Mutating a minibinder against a putative heavy-metal chelation protein

The binder covered a mostly helical surface of a bacterial putative heavy-metal chelation domain-containing protein, along with neighboring loops and strands. Charged side chains there lie among small and nonpolar ones. All structures and binding effects below were computed, not observed in experiments.

Target sequence: MLEIYNKLKNSLREHAEKNDLFGKKVAIKFKTLTPTEAIGNPEDQDYPIIKGKEKMVEAEFEGCKGQAFTDEYGNASYTIHEILDLELNSNRKRAEFIATFNAVYRYLGLCDKTVHCRDSEPGQCGRDLLKVIDPDKKILLVGLQPRLLEAIASRQEIRVIDLDPDNTGKVKFGITVETEDKTSEGIKWCDELFVTGSTIVNGTIDRFLNIGKPVTFFGVTISAPAVVLDLNTYCSLGH

Starting binder, 67 residues in three helices: NERLIYMIDLMYKIADEQEEYSEEYIEKFKKRLLKRKEKAEKITDPEELKALKNEHKDAVDEFMFPQ

Backbone model:
């Protein structure tokens, strides 16, 4: 188990002790995003990328919600004590833990934006991105987010890597989507990275930590973990 | 030069989506995009293409921060 997951468990355990949460329950529900929910106002060329493939779990804890994108999911109910006891050795268990982590941190007022936005928010994040990145930088985008790819591709050098074989090899916004095996080459090539927060669920996030280049994470999955791990974030795509 | 043309077309779309900017500001920028696109369609020299890509990058950066 990666050291980062131990750090998150220790943080949650500390808060659970201080706030008497160990016996309180969390409900975990599977959710599927529509194209509109996943990418905002989709256009015809965007549909094949995310059509019916974006899946998440949502944890509800004391009226607060936290989400995590995952390819392994199911409905479940746990106490916080049971959450802390999970062995984080599968995408499902990591997703359940991270979604709960997001919900609990929201409940405690320690983070926000743990629930994915509907409709137009992904578009706005893309449009505003050009105001915050240096136009002279070469960007590696890890995780295909069409609105971020579109915005960066409109101005500057970008490479994009995605794990989904339905996306790899295809050309989106003038950029070929590359396979995961190009990650090391892409890191060497780029000046900075934008990385999907779902890497904390699929177990690949350590590839992007302490690599000597700026890394910014995106998406709701990383919202509370980023606070504890002191990660740079942009565009949670949440509320 | 196909890459630059794609970049210009993408930015043309993005410019229309900037609801906070005046219509006059957006239209002035869009006219410049179309002019740059015409140049991009005719360039065959790699150094001229590189210069035009840099022009595009700088123009977009300026556009995102209206005075």
């Amino acid at each position: 188990m990666l050291e980062i997951y131990n750090k998150l468990k220790n943080s949650l355990r500390e808060h659970a002790e201080k706030n008497d949460l160990f016996g309180k329950k969390v409900a975990i529900k599977f959710k599927t995003l529509t194209p509109t929910e996943a990418i905002g106002n989709p256009e015809d060329q965007d549909y094949p990328i995310i059509k019916g493939k974006e899946k998440m779990v949502e944890a509800e804890f004391e009226g607060c919600k936290g989400q995590a994108f995952t390819d392994e999911y199911g409905n479940a109910s746990y106490t916080i004590h049971e959450i802390l006891d999970l062995e984080l050795n599968s995408n499902r268990k990591r997703a359940e833990f991270i979604a709960t982590f997001n919900a609990v941190y929201r409940y405690l007022g320690l983070c926000d934006k743990t629930v994915h936005c509907r409709d137009s928010e992904p578009g706005q994040c893309g449009r505003d991105l050009l105001k915050v990145i240096d136009p002279d930088k070469k960007i590696l985008l890890v995780g295909l987010q069409p609105r971020l790819l579109e915005a960066i591709a409109s101005r500057q050098e970008i490479r994009v890597i995605d794990l989904d074989p339905d996306n790899t090899g295809k050309v989106k916004f003038g950029i070929t989507v590359e396979t995961e095996d190009k990650t090391s080459e892409g890191i060497k090539w780029c000046d900075e990275l934008f990385v999907t927060g779902s890497t904390i669920v699929n177990g690949t996030i350590d590839r992007f930590l302490n690599i000597g280049k700026p890394v910014t994470f995106f998406g709701v999955t990383i919202s509370a973990p980023a606070v504890v791990l002191d990660l740079n974030t942009y565009c949670s795509l949440g509320h | 030069n196909e890459r630059l043309i794609y970049m210009i077309d993408l930015m043309y779309k993005i410019a229309d989506e900037q609801e906070e900017y005046s219509e006059e500001y957006i239209e002035k920028f869009k006219k410049r995009l179309l002019k740059r696109k015409e140049k991009a369609e005719k360039i065959t020299d790699p150094e001229e293409l590189k210069a035009l890509k840099n022009e595009h990058k700088d123009a977009v950066d300026e556009f995102m921060f209206p005075q």

The first candidate carried K57R in binder helix 3, where lysine lay against target P135 and D136 and formed a salt bridge with D136. In the starting design, this shifted predicted binding unfavorably. Arginine kept those contacts and also reached target R155, so the contacts don't explain the loss. The start remained the working design.

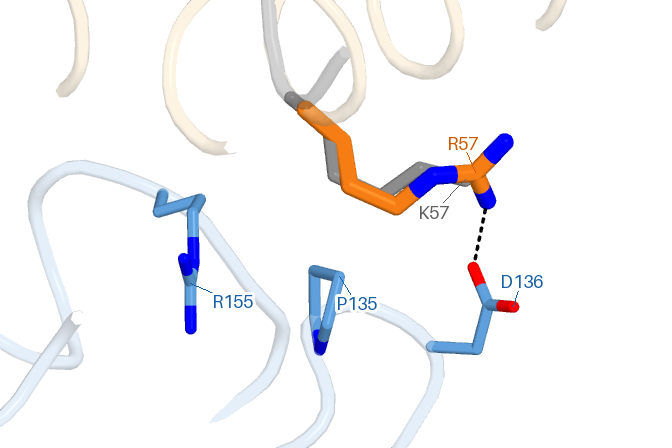
K57R beside target P135, D136 and R155, with the old side chain gray, the new one orange and target residues blue. Here and below, any dashes link polar atoms that lie close in one sampled model; only those that persist from model to model count as bonds in the text.

Next came I14S, M64Q and F65Q together. Binder I14 grazed target E150, A151 and S154, M64 rested on target L130 and K131, and F65 on K131. Predicted affinity decreased sharply relative to the working design, and no reliable binding arrangement emerged. Losing nonpolar surface probably hurt, though no single mutation can be blamed.

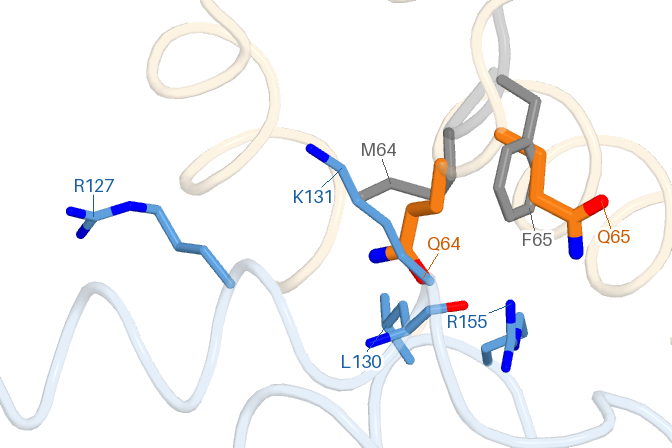
M64Q and F65Q, laid onto the earlier design's pose, near target R127, L130, K131 and R155.

Another candidate combined M11L, E20R and F65Y. Binder M11 sat against target S154, while E20 brushed target K131 and F65 leaned on it. With these in place, the binder was expected to bind much worse. It could not be docked with confidence. Arginine may have repelled K131, but its effect was not isolated.

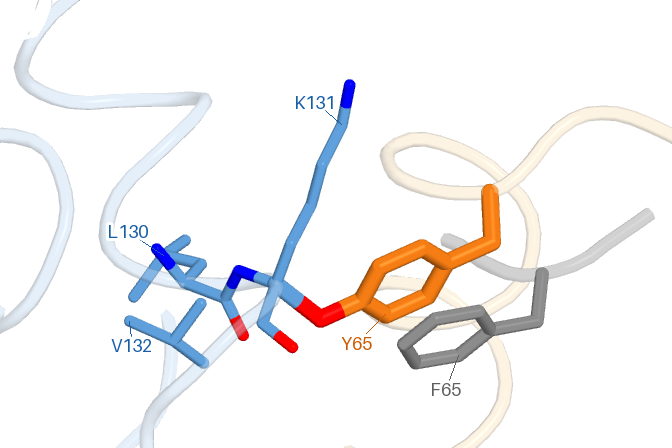
F65Y near target L130, K131 and V132.

D16S changed a helix 1 aspartate with no lasting target contact. When it went into the binder, predicted affinity rose. Serine made no steady contact either, but binder I14 now settled against target A151, perhaps through a small adjustment of the helix. D16S joined the working design.

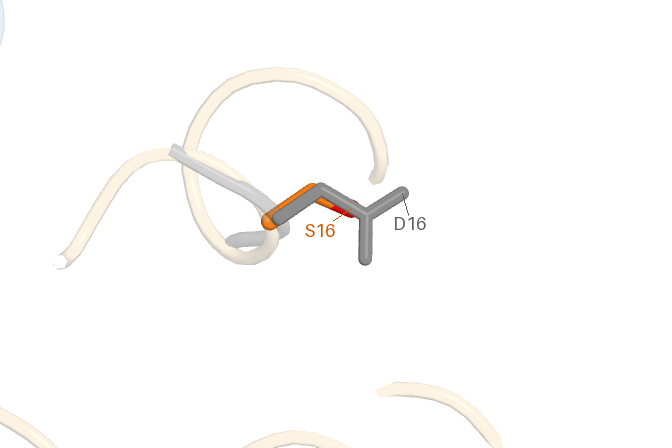
D16S, with no target residue close enough to draw.

E20W replaced a loop glutamate that now formed a salt bridge with target K131, close to the like charge of target D128. It shifted modelled binding very unfavorably, leaving the binder's placement uncertain. A bulky, neutral ring presumably could not substitute for the charge pair.

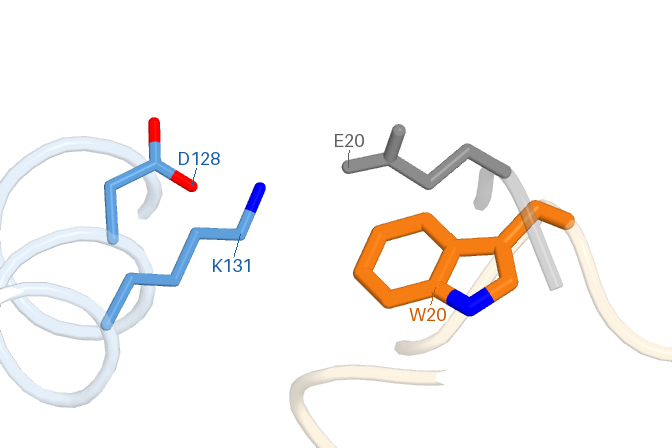
E20W near target D128 and K131.

Y25H altered a helix 2 tyrosine without steady target contacts. This candidate's computed affinity decreased. Histidine also stayed off the target, yet binder R3 and M7 gained contacts with target Q156, while binder E17 lost its packing against target R127 and binder D61 lost target P135 and R155. The mutation may have indirectly changed how the helices sat.

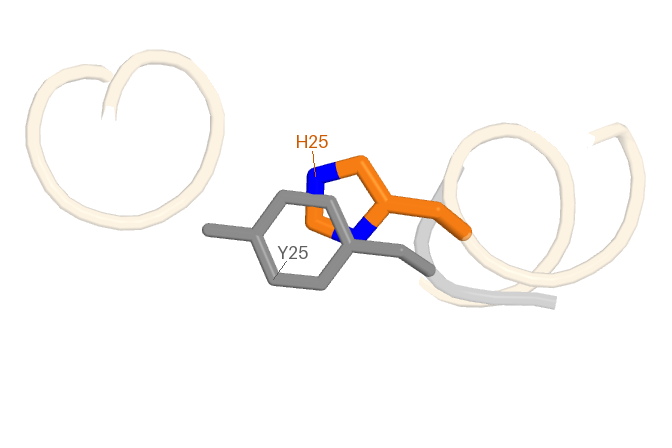
Y25H, with no target residue within drawing range.

K57Y replaced the lysine that touched target P135 and paired with D136. With tyrosine there, the binder was predicted to bind far worse, and no dependable complex was found. Losing the salt bridge is a likely cause, although the earlier arginine result suggests that lysine's shape mattered as well as its charge.

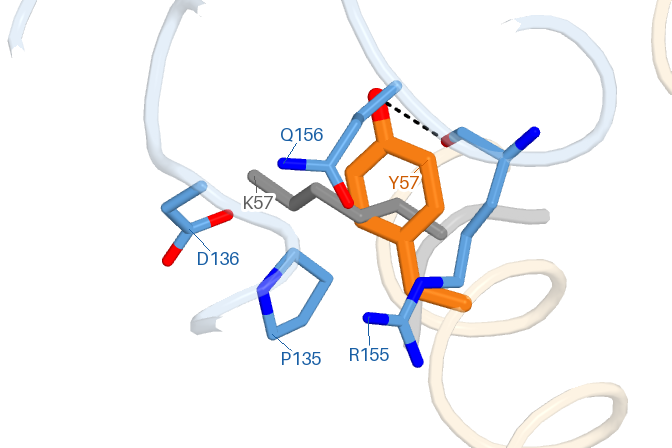
K57Y near target P135, D136, R155 and Q156.

E41K, D61Q and M64L came together. Binder E41 had no stable target contact, D61 touched target P135 and formed a salt bridge with R155, and M64 lay on target L130 and K131. When they went in, predicted affinity rose. Q61 hydrogen-bonded to R155, L64 kept methionine's partners, and K41 stayed off the interface. A neutral partner apparently sufficed for R155, and leucine may have fitted with less flexibility, but the credit cannot be divided. All three entered the working design.

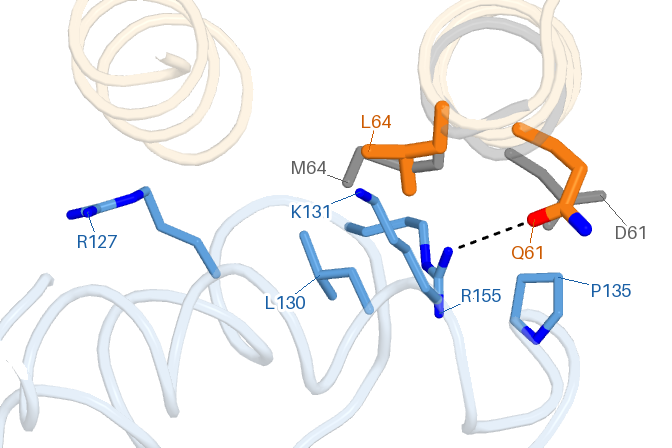
M64L and D61Q near target R127, L130, K131, P135 and R155.

The next candidate carried E17N, H56S and F65D. Binder E17 packed and paired with target R127 near the like-charged target E43, H56 hydrogen-bonded to the target S154 backbone, and F65 covered target K131. Together they shifted predicted binding strongly for the worse. N17 only skimmed R127, and S56 and D65 held no steady contacts, so the combined loss of charge pairing, hydrogen bonding and packing was probably responsible.

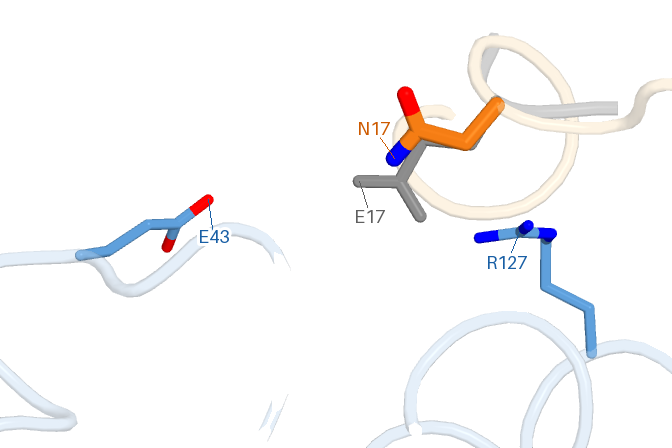
E17N near target E43 and R127.

Y6T replaced a helix 1 tyrosine lying against target F173 and G174. Modelled affinity increased relative to the working design. Threonine hardly reached either residue, so added contact doesn't explain the gain; possibly the ring had crowded this target loop. Y6T was carried forward.

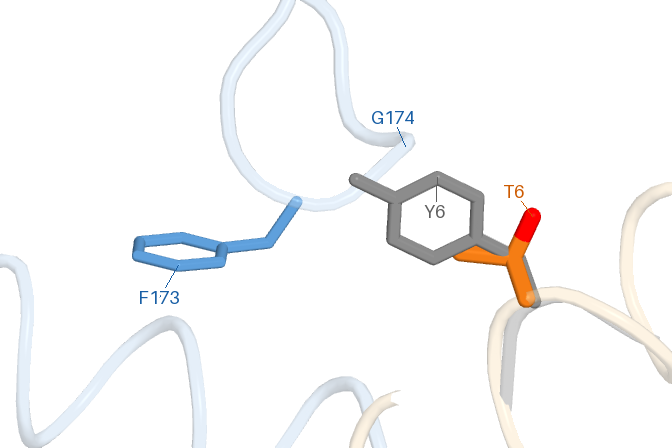
Y6T beside target F173 and G174.

E20D shortened the acidic side chain that paired with target K131 near D128. With it in place, the binder was expected to bind about the same. Aspartate kept the salt bridge and no longer sat close to D128, suggesting that charge mattered more than length. The working design kept glutamate.

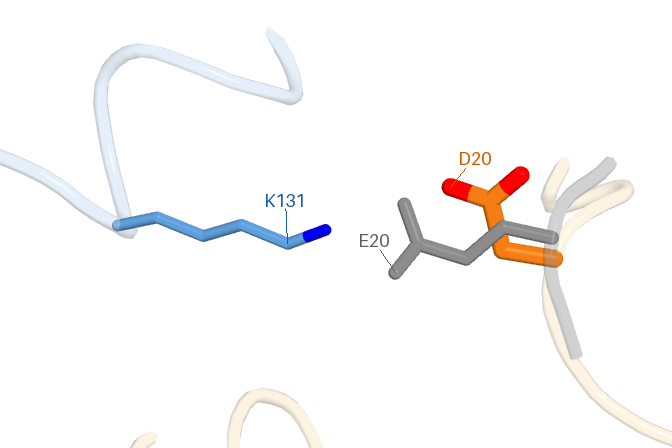
E20D beside target K131.

K31A removed a helix 2 lysine that had no consistent target contact. When it went in, predicted affinity roughly held. Alanine had none either, as would suit a position away from the interface. It was not adopted.

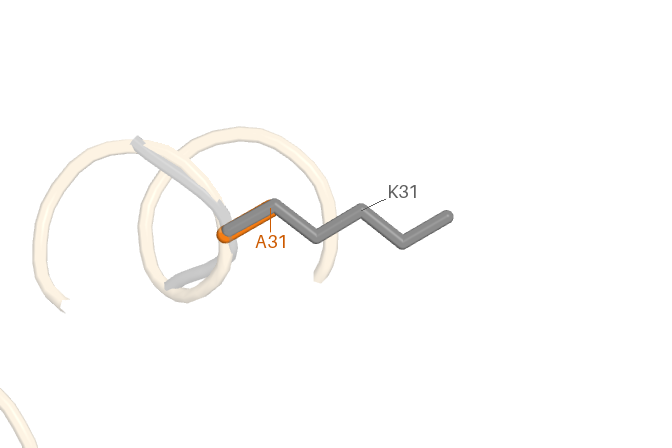
K31A, with no target residue near enough to show.

T6F replaced the threonine that lightly touched target F173 and G174. In the working design, it shifted computed binding unfavorably. Phenylalanine pressed against G174. Since threonine outperformed both aromatic residues, ring bulk seems a likelier problem than tyrosine's hydroxyl.

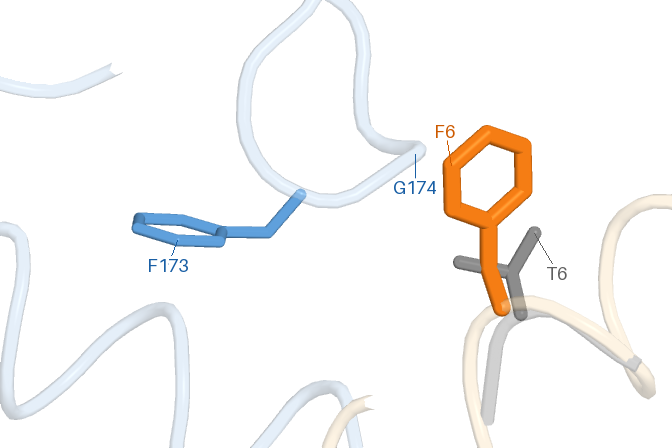
T6F beside target F173 and G174.

K13Y changed a helix 1 lysine that formed salt bridges with target D44 and E150 and lay along E150, near the positive target R147. Predicted affinity decreased greatly. Tyrosine only grazed target Q45 and E150. Binder I14 and E17 lost their packing on target A151 and R127, and binder E20 its bridge to target K131, although binder M7 and F65 gained target Q156 and L130, respectively. The lysine probably anchored this stretch of helix.

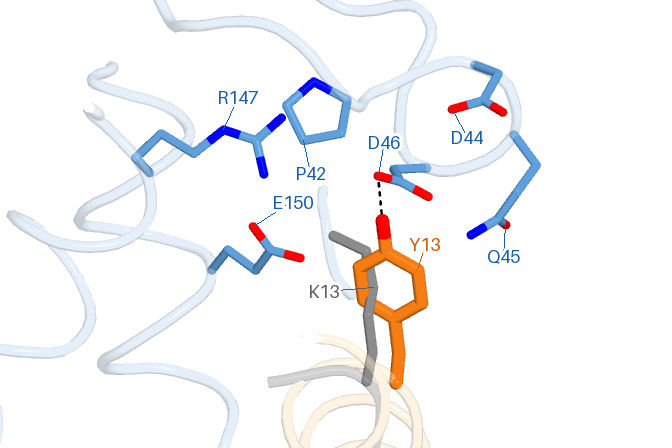
K13Y among target D44, Q45, R147 and E150.

Q18K replaced a loop glutamine resting on target R127. With lysine there, the binder was predicted to bind much worse. K18 scarcely met R127, and binder M11, I14 and E17 lost their packing on target S154, A151 and R127, respectively. Binder M7 and F65 again picked up target Q156 and L130. Repulsion between lysine and arginine may have displaced helix 1.

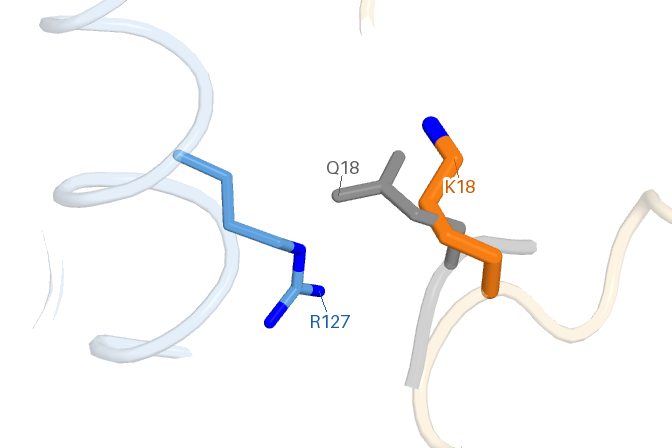
Q18K beside target R127.

The best design overall carried Y6T, D16S, E41K, D61Q and M64L. Its predicted binding was far better than the start's, and its interface was modelled with confidence.

Final sequence: NERLITMIDLMYKIASEQEEYSEEYIEKFKKRLLKRKEKAKKITDPEELKALKNEHKDAVQEFLFPQ

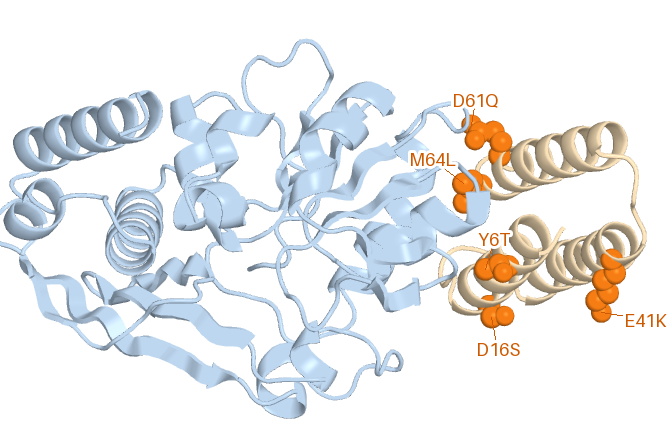
The final complex, with the target pale blue, the binder pale orange and side chains that differ from the start as orange spheres.

For this target, the predictions favored nonpolar packing bordered by matched charges. Binder M7, L10, M11 and I14 covered the target helix around A151 and S154, with L10 reaching target F173, while binder V60, L64 and F65 lay on target R155, L130 and K131. Single mutations supported lysine at binder position 13 for target D44 and E150, lysine at 57 for target D136, either acid at 20 for target K131, and glutamine over lysine at 18 beside target R127. The model also paired binder E17 with target R127 and binder K53 with target E157, and hydrogen-bonded binder H56 and Q61 to target S154 and R155, though none of these was tested alone.

The predictions preferred small threonine to an aromatic ring at binder position 6. They disfavored replacing salt-bridging residues with aromatics, placing a positive charge against target R127, and making several nonpolar contact residues polar at once.